# Reading a nanobody interface with a DUF2442 protein, swap by swap

The target was a bacterial DUF2442 domain-containing protein, and the sequence used may be just one domain of it. The site lay across two stretches of beta strand and their adjoining loops.

Target sequence: MQWDVVEVKLCGEYALQVRFRDGVEGRVSFLPSFFRGVFASLKDQAQFNQVRLIEGVVTWPGELDLAPDAMHDEIKRNGHWLLA

The binder was a 125-residue nanobody (VHH).

Starting sequence: EVQLVESGGGLVQPGGSLRLSCAASGFEFKIYDMSWVRQAPGKGLEWVATIGASSSYIYYVDSVKGRFTISRDNAKKSLYLQMNSLRAEDTAVYYCARVNRYLEGGQTTLNIDHRGQGTLVTVSS

A model of the two together, with the target as the first chain:
């Protein structure tokens, strides 16, 4: 899909640099307030740092992921995505 | 538009203390990792300390561990360095820096994307 993520890198305490198949790229940053519910475990840096790509999707252990189309839209519009 | 303004430098005797401040503006301070770096006369830049956006990550170069404390106040968009037990070898221009901290292949790489003008710390008898 055009929203497939082809590269993800840790670039800060709660921050990722991502690049999509279509060449769009940008920063995804997280405020600590985002880490609630099913995402609560990711407040632990050891867990957050296990981010990987599965079939074009930014994913953490426990089947936690970020919707690639929403990420692509935000980065294309605003240059970045801030999750809170 | 990114601005980092350091203050608090000065002349101090060995064993003394100084507190450096950095006022940040023009960006979302609370989502960026920040560092203090320093440059002694005639030398290259030396990384001193780094603090993560939410203060969960803190790291110091070995030569300052136990003497220096990095901190930040995200509400005030400010970065600080408390320097105690100062030594002559701490003499340098100290810079506040916004950094990208990459962890790839088991190695950490710091990239400075902005720094301020610096504040001079002189430790002399």
């Amino acid at each position: 899909m055009q929203w497939d993520v082809v590269e993800v890198k840790l670039c800060g305490e709660y921050a990722l640099q991502v690049r999509f198949r279509d060449g769009v790229e940008g920063r995804v940053s997280f405020l600590p307030s985002f880490f609630r519910g099913v995402f609560a475990s990711l407040k632990d840096q050891a867990q957050f740092n296990q981010v990987r790509l599965i079939e074009g999707v930014v994913t953490w252990p426990g089947e936690l992921d970020l919707a690639p189309d929403a990420m692509h839209d935000e980065i294309k519009r605003n240059g970045h995505w801030l999750l809170a | 538009e990114v601005q980092l303004v350091e203050s608090g430098g000065g002349l101090v005797q060995p064993g003394g203390s100084l507190r450096l401040s950095c006022a940040a503006s023009g960006f979302e301070f609370k989502i960026y990792d920040m560092s203090w770096v320093r440059q002694a006369p005639g030398k290259g830049l030396e990384w001193v300390a780094t603090i993560g956006a939410s203060s969960s990550y803190i790291y110091y170069v070995d030569s300052v561990k136990g003497r220096f404390t990095i901190s930040r106040d995200n509400a005030k968009k400010s970065l600080y360095l408390q320097m105690n037990s100062l030594r002559a070898e701490d003499t340098a221009v100290y810079y506040c820096a916004r950094v990208n901290r990459y962890l790839e292949g088991g190695q950490t790489t710091l990239n400075i994307d902005h720094r301020g003008q610096g504040t001079l710390v002189t430790v002399s008898s």

Numbering is sequential along each chain and follows no antibody scheme. All structures and binding effects here were computed, and none was measured.

In the starting model, the binder's CDR1 lay against target Arg27, Ser29 and Leu31 and reached over to Gly12 and Glu13. CDR2 held target Glu13 through backbone hydrogen bonds, while CDR3 paired backbone to backbone with target Cys11 and Gly12. Each design was made from the best design so far and compared with it.

## Design 1: p.Tyr32Leu

In the binder's CDR1, Tyr32 packed against target Arg27. With p.Tyr32Leu, predicted affinity was severely compromised, and the swap was dropped.

No reliable pose emerged, so there were no new contacts to read. An aromatic ring can lie flat against arginine's charged guanidinium group, and leucine probably lost that interaction.

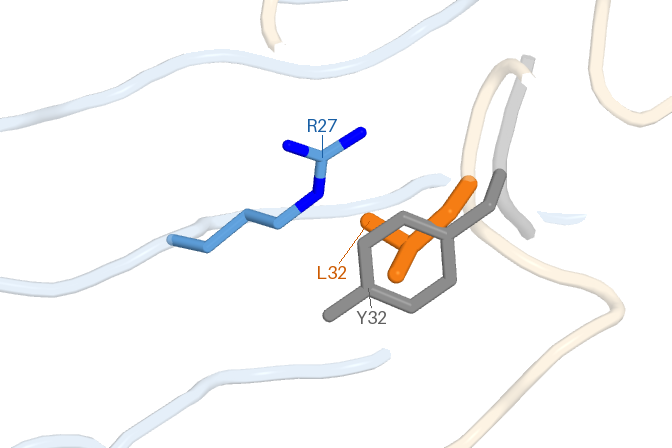
Binder p.Tyr32Leu beside target Arg27, with the old side chain in gray, the new one in orange and the target in blue. These views use one predicted model apiece and draw its polar contacts as dashes; the discussion ignores those that don't recur across predictions.

## Design 2: p.Tyr102Met

Binder Tyr102, in CDR3, rested on target Cys11. Our model estimated that p.Tyr102Met greatly diminished binding, so the starting design stayed.

The variant could not be placed with confidence. Methionine is hydrophobic but narrow and flexible, and it may have covered this stretch of strand less well than a rigid ring.

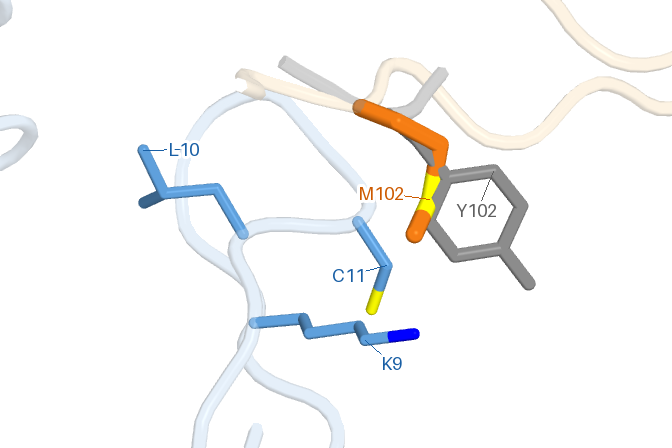
Binder p.Tyr102Met with target Lys9, Leu10 and Cys11.

## Design 3: p.Tyr32Ile

This swap put a beta-branched side chain in place of the binder ring that lay on target Arg27. Against the best design so far, p.Tyr32Ile lost heavily on predicted affinity and was discarded.

Its pose was uncertain. Two aliphatic residues had now fared alike here, suggesting that hydrophobicity could not stand in for an aromatic face.

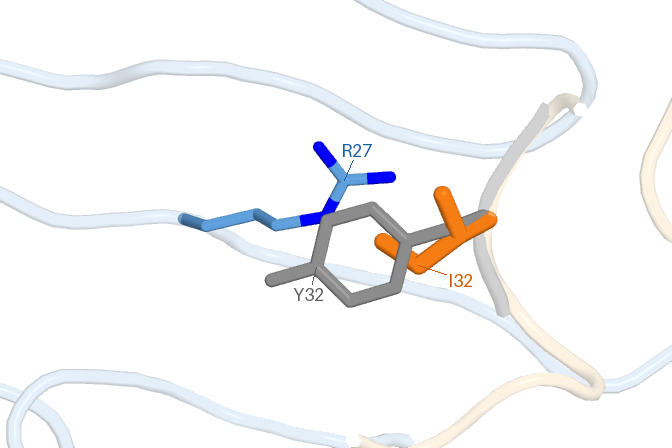
Binder p.Tyr32Ile laid onto the earlier design's pose, next to target Arg27.

## Design 4: p.Leu103Asn/p.Glu104Asp

In CDR3, binder Leu103 grazed target Leu10 and Asn49, and binder Glu104 just reached target Lys9. According to the prediction, the double variant bound far worse than the best design so far, and neither swap was kept.

There was no dependable complex to inspect. Asparagine may have removed a small hydrophobic contact, and the shorter aspartate may have drawn the charge away from the lysine, but their effects could not be separated.

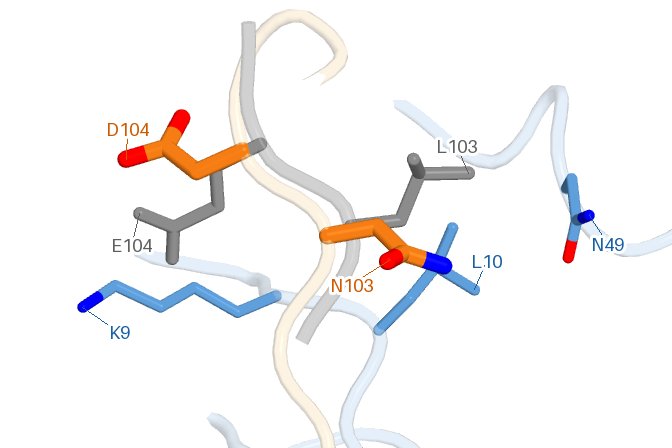
Binder p.Leu103Asn/p.Glu104Asp with target Lys9, Leu10 and Asn49.

## Design 5: p.Glu104Leu

Here binder Glu104, with its faint contact to target Lys9, was changed alone. The sequence containing p.Glu104Leu was predicted to bind much more loosely, so glutamate stayed.

The model settled on no clear pose. Opposite charges attract without close packing, which could explain why removing such a peripheral acid cost so much.

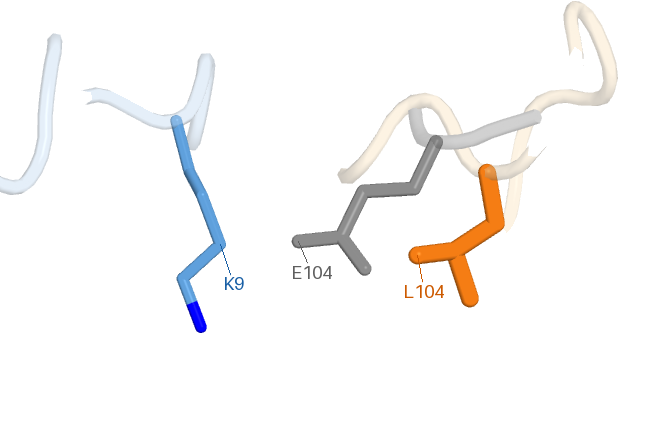
Binder p.Glu104Leu near target Lys9.

## Design 6: p.Ser56Thr/p.Asn100Arg

Binder Ser56, in CDR2, hydrogen-bonded to target Glu13 through both backbone and side chain, while binder Asn100, in CDR3, hydrogen-bonded to target Arg27. Once both swaps were made, the binder was expected to grip more loosely than the best design so far, and the pair was set aside.

The new contacts were uncertain. An arginine beside target Arg27 plausibly brought charge repulsion, although threonine's extra methyl could also have crowded CDR2.

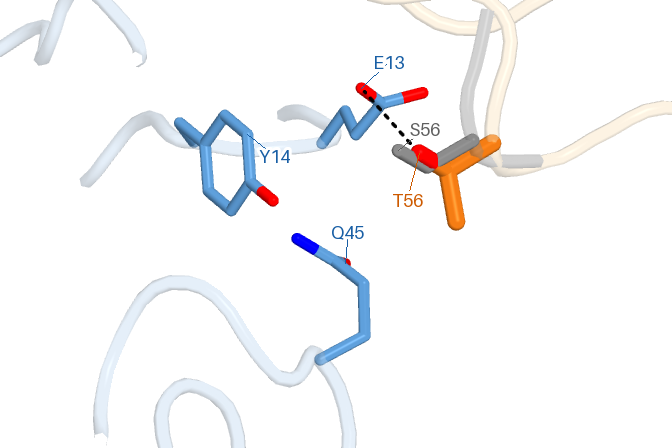
Binder p.Ser56Thr with target Glu13, Tyr14 and Gln45.

## Design 7: p.Ser54Phe

Binder Ser54, in CDR2, met the target only through a backbone hydrogen bond to Glu13. With p.Ser54Phe, predicted affinity was greatly improved, and this became the best design so far.

Phe54 kept the backbone bond and added packing against target Glu13, Tyr14, Leu31 and Pro32. The ring probably buried a largely nonpolar patch that serine was too small to reach, without giving up the existing polar contact.

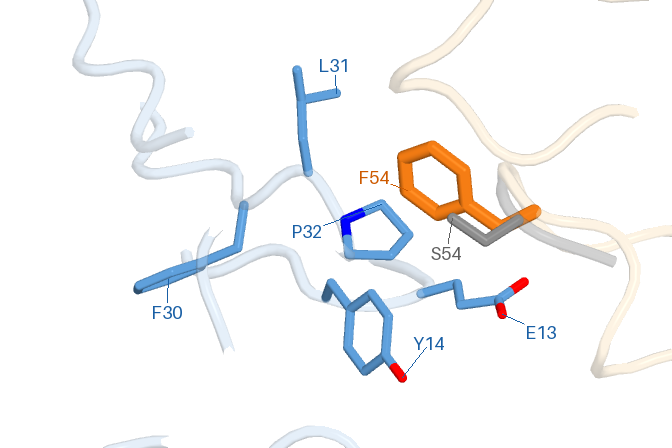
Binder p.Ser54Phe among target Glu13, Tyr14, Phe30, Leu31 and Pro32.

## Design 8: p.Phe54Leu

Leucine replaced the binder ring that packed against target Glu13, Tyr14, Leu31 and Pro32. Our model estimated that p.Phe54Leu sharply reduced binding, and Phe54 was retained.

No trustworthy pose came back. The patch likely called for the reach and flat shape of phenylalanine, which a smaller, branched hydrophobe could not supply.

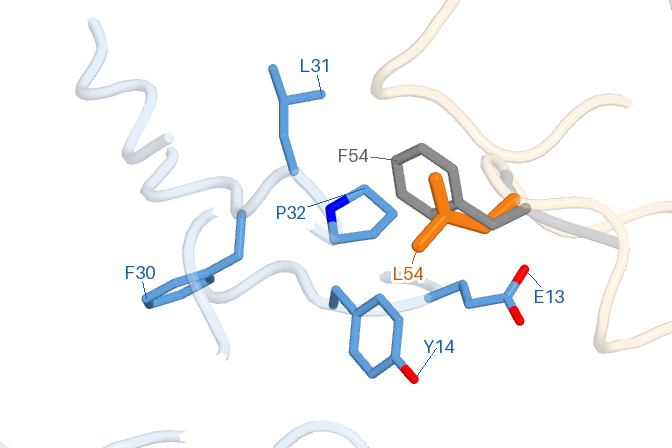
Binder p.Phe54Leu with target Glu13, Tyr14, Phe30, Leu31 and Pro32.

## Design 9: p.Asp33Ala/p.Phe54Tyr

Binder Asp33, in CDR1, sat against target Gly12 and hydrogen-bonded to the backbone of target Glu13. Binder Phe54 covered the patch around target Tyr14 and Leu31. Against the best design so far, this variant lost badly on computed affinity and went no further.

Its placement was unresolved. Alanine cannot make a side-chain hydrogen bond, and tyrosine may have pushed a hydroxyl into nonpolar surroundings. Either could have been responsible.

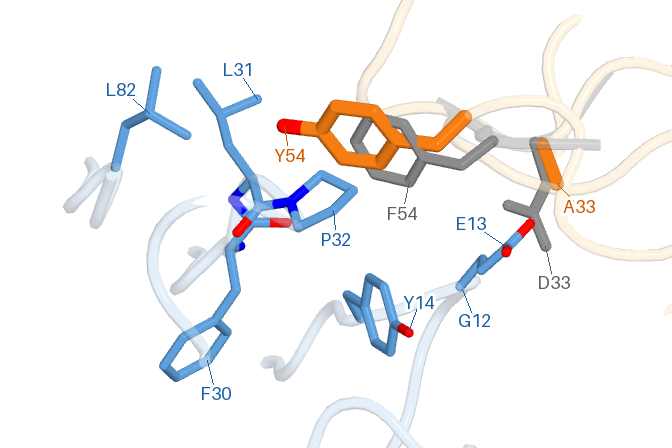
Binder p.Asp33Ala/p.Phe54Tyr laid onto the earlier pose, with target residues including Gly12, Glu13, Tyr14 and Leu31.

## Design 10: p.Asp33Glu/p.Asn100Glu

Binder Asp33 bonded to the backbone of target Glu13 while sitting near its negative charge. Binder Asn100 by now only brushed target Cys11 and Arg27. According to the prediction, this variant bound far worse than the best design so far, which stayed in place.

No convincing complex was modelled. The longer acid at position 33 may have overshot its backbone partner, and any attraction between binder Glu100 and target Arg27 was evidently not enough.

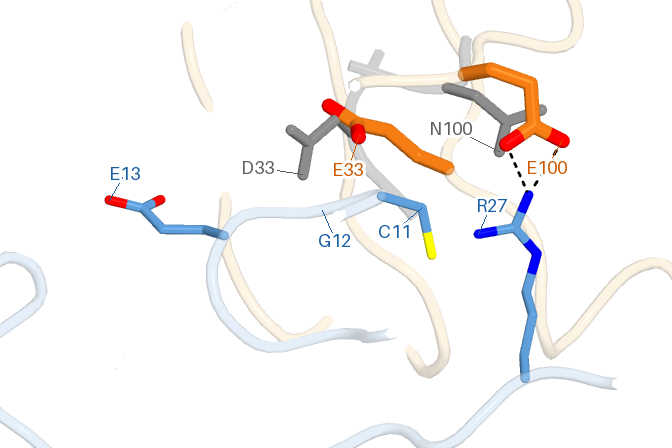
Binder p.Asp33Glu/p.Asn100Glu with target Cys11, Gly12, Glu13 and Arg27.

## Design 11: p.Ile31Thr/p.Gly52Asn

Binder Ile31, in CDR1, packed against target Ser29 and used its backbone to bond to target Arg27. Binder Gly52, in CDR2, scarcely met target Glu13. The sequence containing both swaps bound much more loosely in the model and was rejected.

The nanobody took a different pose, in which neither new residue kept a consistent target contact. Threonine may have weakened the packing, or a side chain at position 52 may have distorted CDR2.

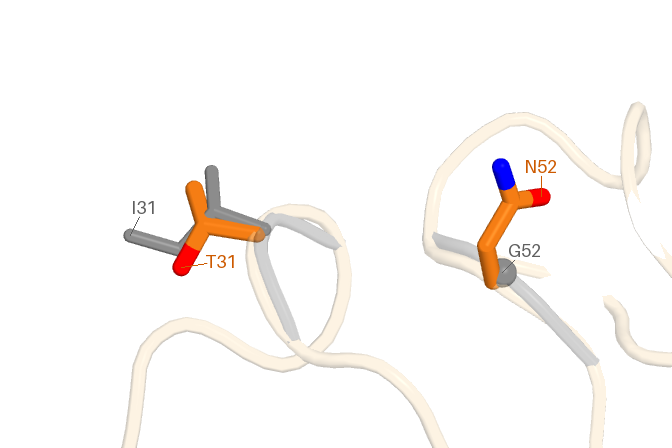
Binder p.Ile31Thr/p.Gly52Asn, with the old binder laid onto the new pose and no target residue near enough to draw.

## Design 12: p.Asn111Glu

Binder Asn111, in CDR3, had no lasting contact with the target. Once p.Asn111Glu was made, the binder was predicted to grip more tightly, and the swap joined Phe54 in the best design so far.

Glu111 had no lasting contact either, so the interface did not explain the gain. An effect on loop shape or long-range electrostatics was possible, but speculative.

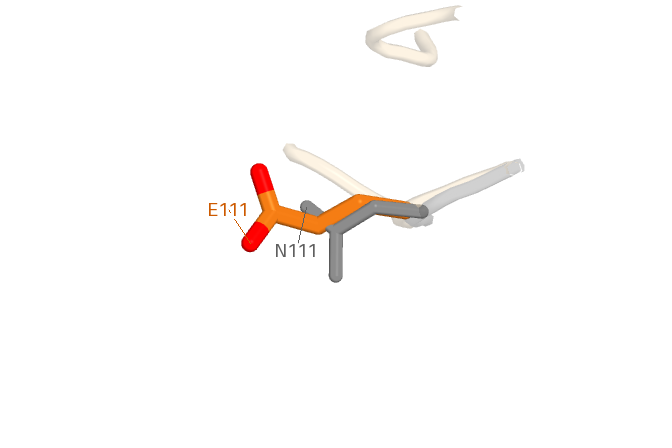
Binder p.Asn111Glu, with no target residue close enough to show.

## Design 13: p.Asp33Asn

Binder Asp33 lay on target Gly12 and bonded to the backbone of target Glu13, close to that residue's like charge. With p.Asp33Asn, predicted affinity was badly compromised, so aspartate remained.

The pose was too uncertain to interpret. Asparagine is nearly the same size and should have eased the repulsion, so the carboxylate itself probably mattered, perhaps as a stronger acceptor for the backbone hydrogen bond.

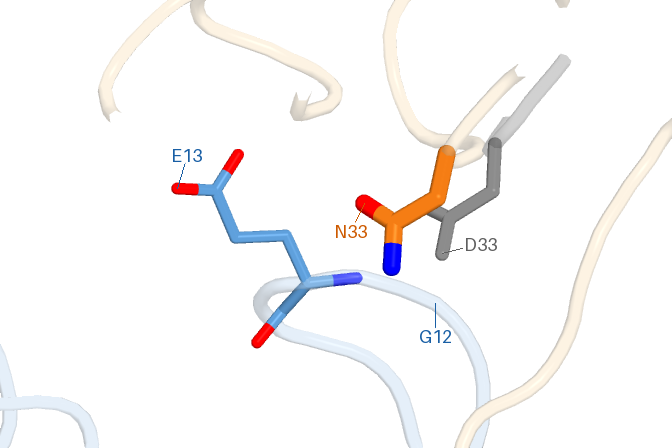
Binder p.Asp33Asn beside target Gly12 and Glu13.

## Design 14: p.Gly52Asn/p.Ser56Lys

Both binder positions faced target Glu13, with Gly52 skimming it and Ser56 hydrogen-bonding to it. Our model estimated that the pair greatly diminished binding, and neither was carried forward.

No reliable geometry emerged, although lysine near glutamate might look attractive. Both designs containing p.Gly52Asn had now fared poorly, hinting that the loop needed glycine's small size or flexibility, but that swap was not tested alone.

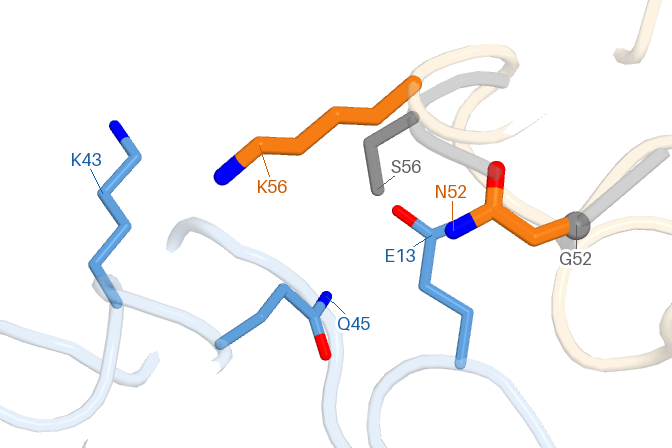
Binder p.Gly52Asn/p.Ser56Lys laid onto the earlier pose, with target Glu13, Lys43 and Gln45.

## Design 15: p.Ser56Asn

This swap exchanged the hydroxyl of binder Ser56, which bonded to target Glu13, for an amide. Against the best design so far, p.Ser56Asn roughly tied on predicted affinity, so serine stayed.

Asn56 kept the backbone and side-chain hydrogen bonds and also packed against target Glu13. The position apparently had room for more bulk, though this extra contact brought no clear benefit.

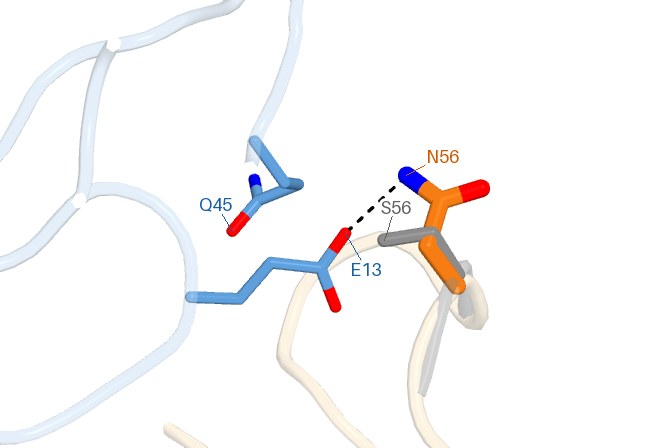
Binder p.Ser56Asn with target Glu13 and Gln45.

## Design 16: p.Phe54Ser/p.Leu103Ala

Binder Phe54 lay across target Glu13, Tyr14, Leu31 and Pro32, and binder Leu103 now packed against target Leu10. According to the prediction, this variant bound far worse than the best design so far, and both swaps were dropped.

The model could not position it reliably. Returning to serine presumably gave up the ring's packing, which left the separate cost of trimming Leu103 unknown.

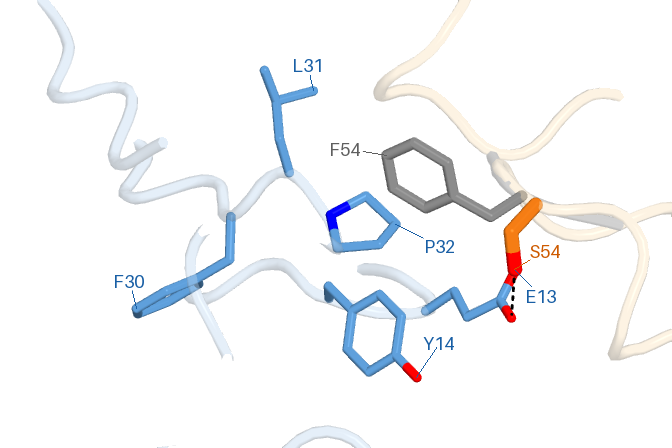
Binder p.Phe54Ser with target Glu13, Tyr14, Phe30, Leu31 and Pro32.

## Design 17: p.Tyr32Trp/p.Ser56Leu

Binder Tyr32 rested on target Arg27, and binder Ser56 hydrogen-bonded to target Glu13. The sequence containing both swaps was predicted to bind more tightly and became the best design so far.

Trp32 still packed against target Arg27. Leu56 gave up the side-chain hydrogen bond, kept the backbone one and packed against target Glu13, Tyr14 and Gln45. Binder Tyr57 gained a backbone bond to target Glu13, whose charge no longer sat close to binder Asp33. A broader ring, added nonpolar packing or a better-seated glutamate could each have helped, and neither swap could be credited alone.

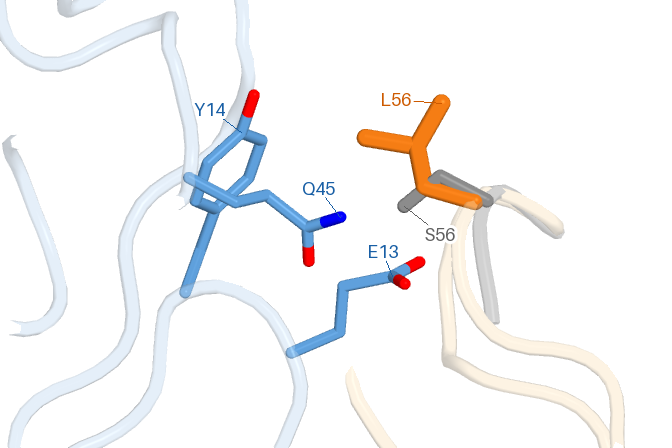
Binder p.Ser56Leu with target Glu13, Tyr14 and Gln45.

## What this target wanted from a binder

The overall best was design 17, carrying p.Tyr32Trp/p.Ser54Phe/p.Ser56Leu/p.Asn111Glu. It was predicted to bind far better than the start, with a confidently modelled interface.

Final sequence: EVQLVESGGGLVQPGGSLRLSCAASGFEFKIWDMSWVRQAPGKGLEWVATIGAFSLYIYYVDSVKGRFTISRDNAKKSLYLQMNSLRAEDTAVYYCARVNRYLEGGQTTLEIDHRGQGTLVTVSS

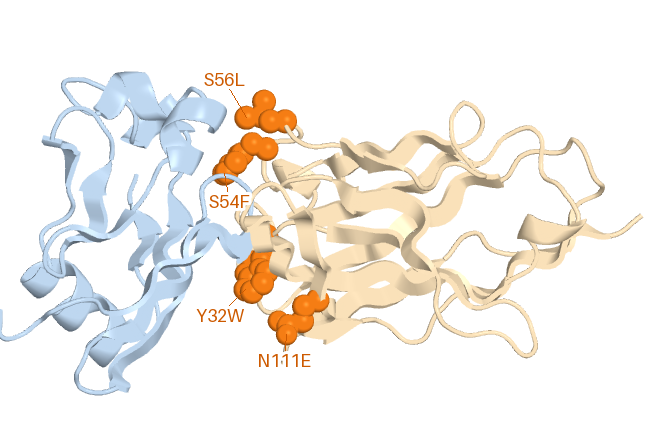
The final complex, with the target in pale blue, the binder in pale orange and side chains that differ from the start as orange spheres.

The predictions favored backbone hydrogen bonds surrounded by well-fitted side chains. The backbone of binder residues 53 to 57 held target Glu13, that of Arg101 paired with target Cys11 and Gly12, and that of Ile31 bonded to target Arg27.

Among binder side chains, the clearest preference was for phenylalanine at 54, over target Tyr14, Leu31 and Pro32. The models also favored an aromatic ring at 32 against target Arg27, tyrosine at 102 over target Lys9 and Cys11, aspartate at 33, and glutamate at 104. Position 56 accepted serine or asparagine, and leucine was favored when paired with Trp32. Glutamate at 111 helped for reasons the contacts did not reveal.

The predictions argued against replacing the binder's rings at 32, 54 or 102 with aliphatic side chains, and against removing the charge at 33 or 104. Changes to binder Ile31, Gly52, Asn100 and Leu103 appeared only in losing pairs, so the case for keeping those residues was suggestive but weaker.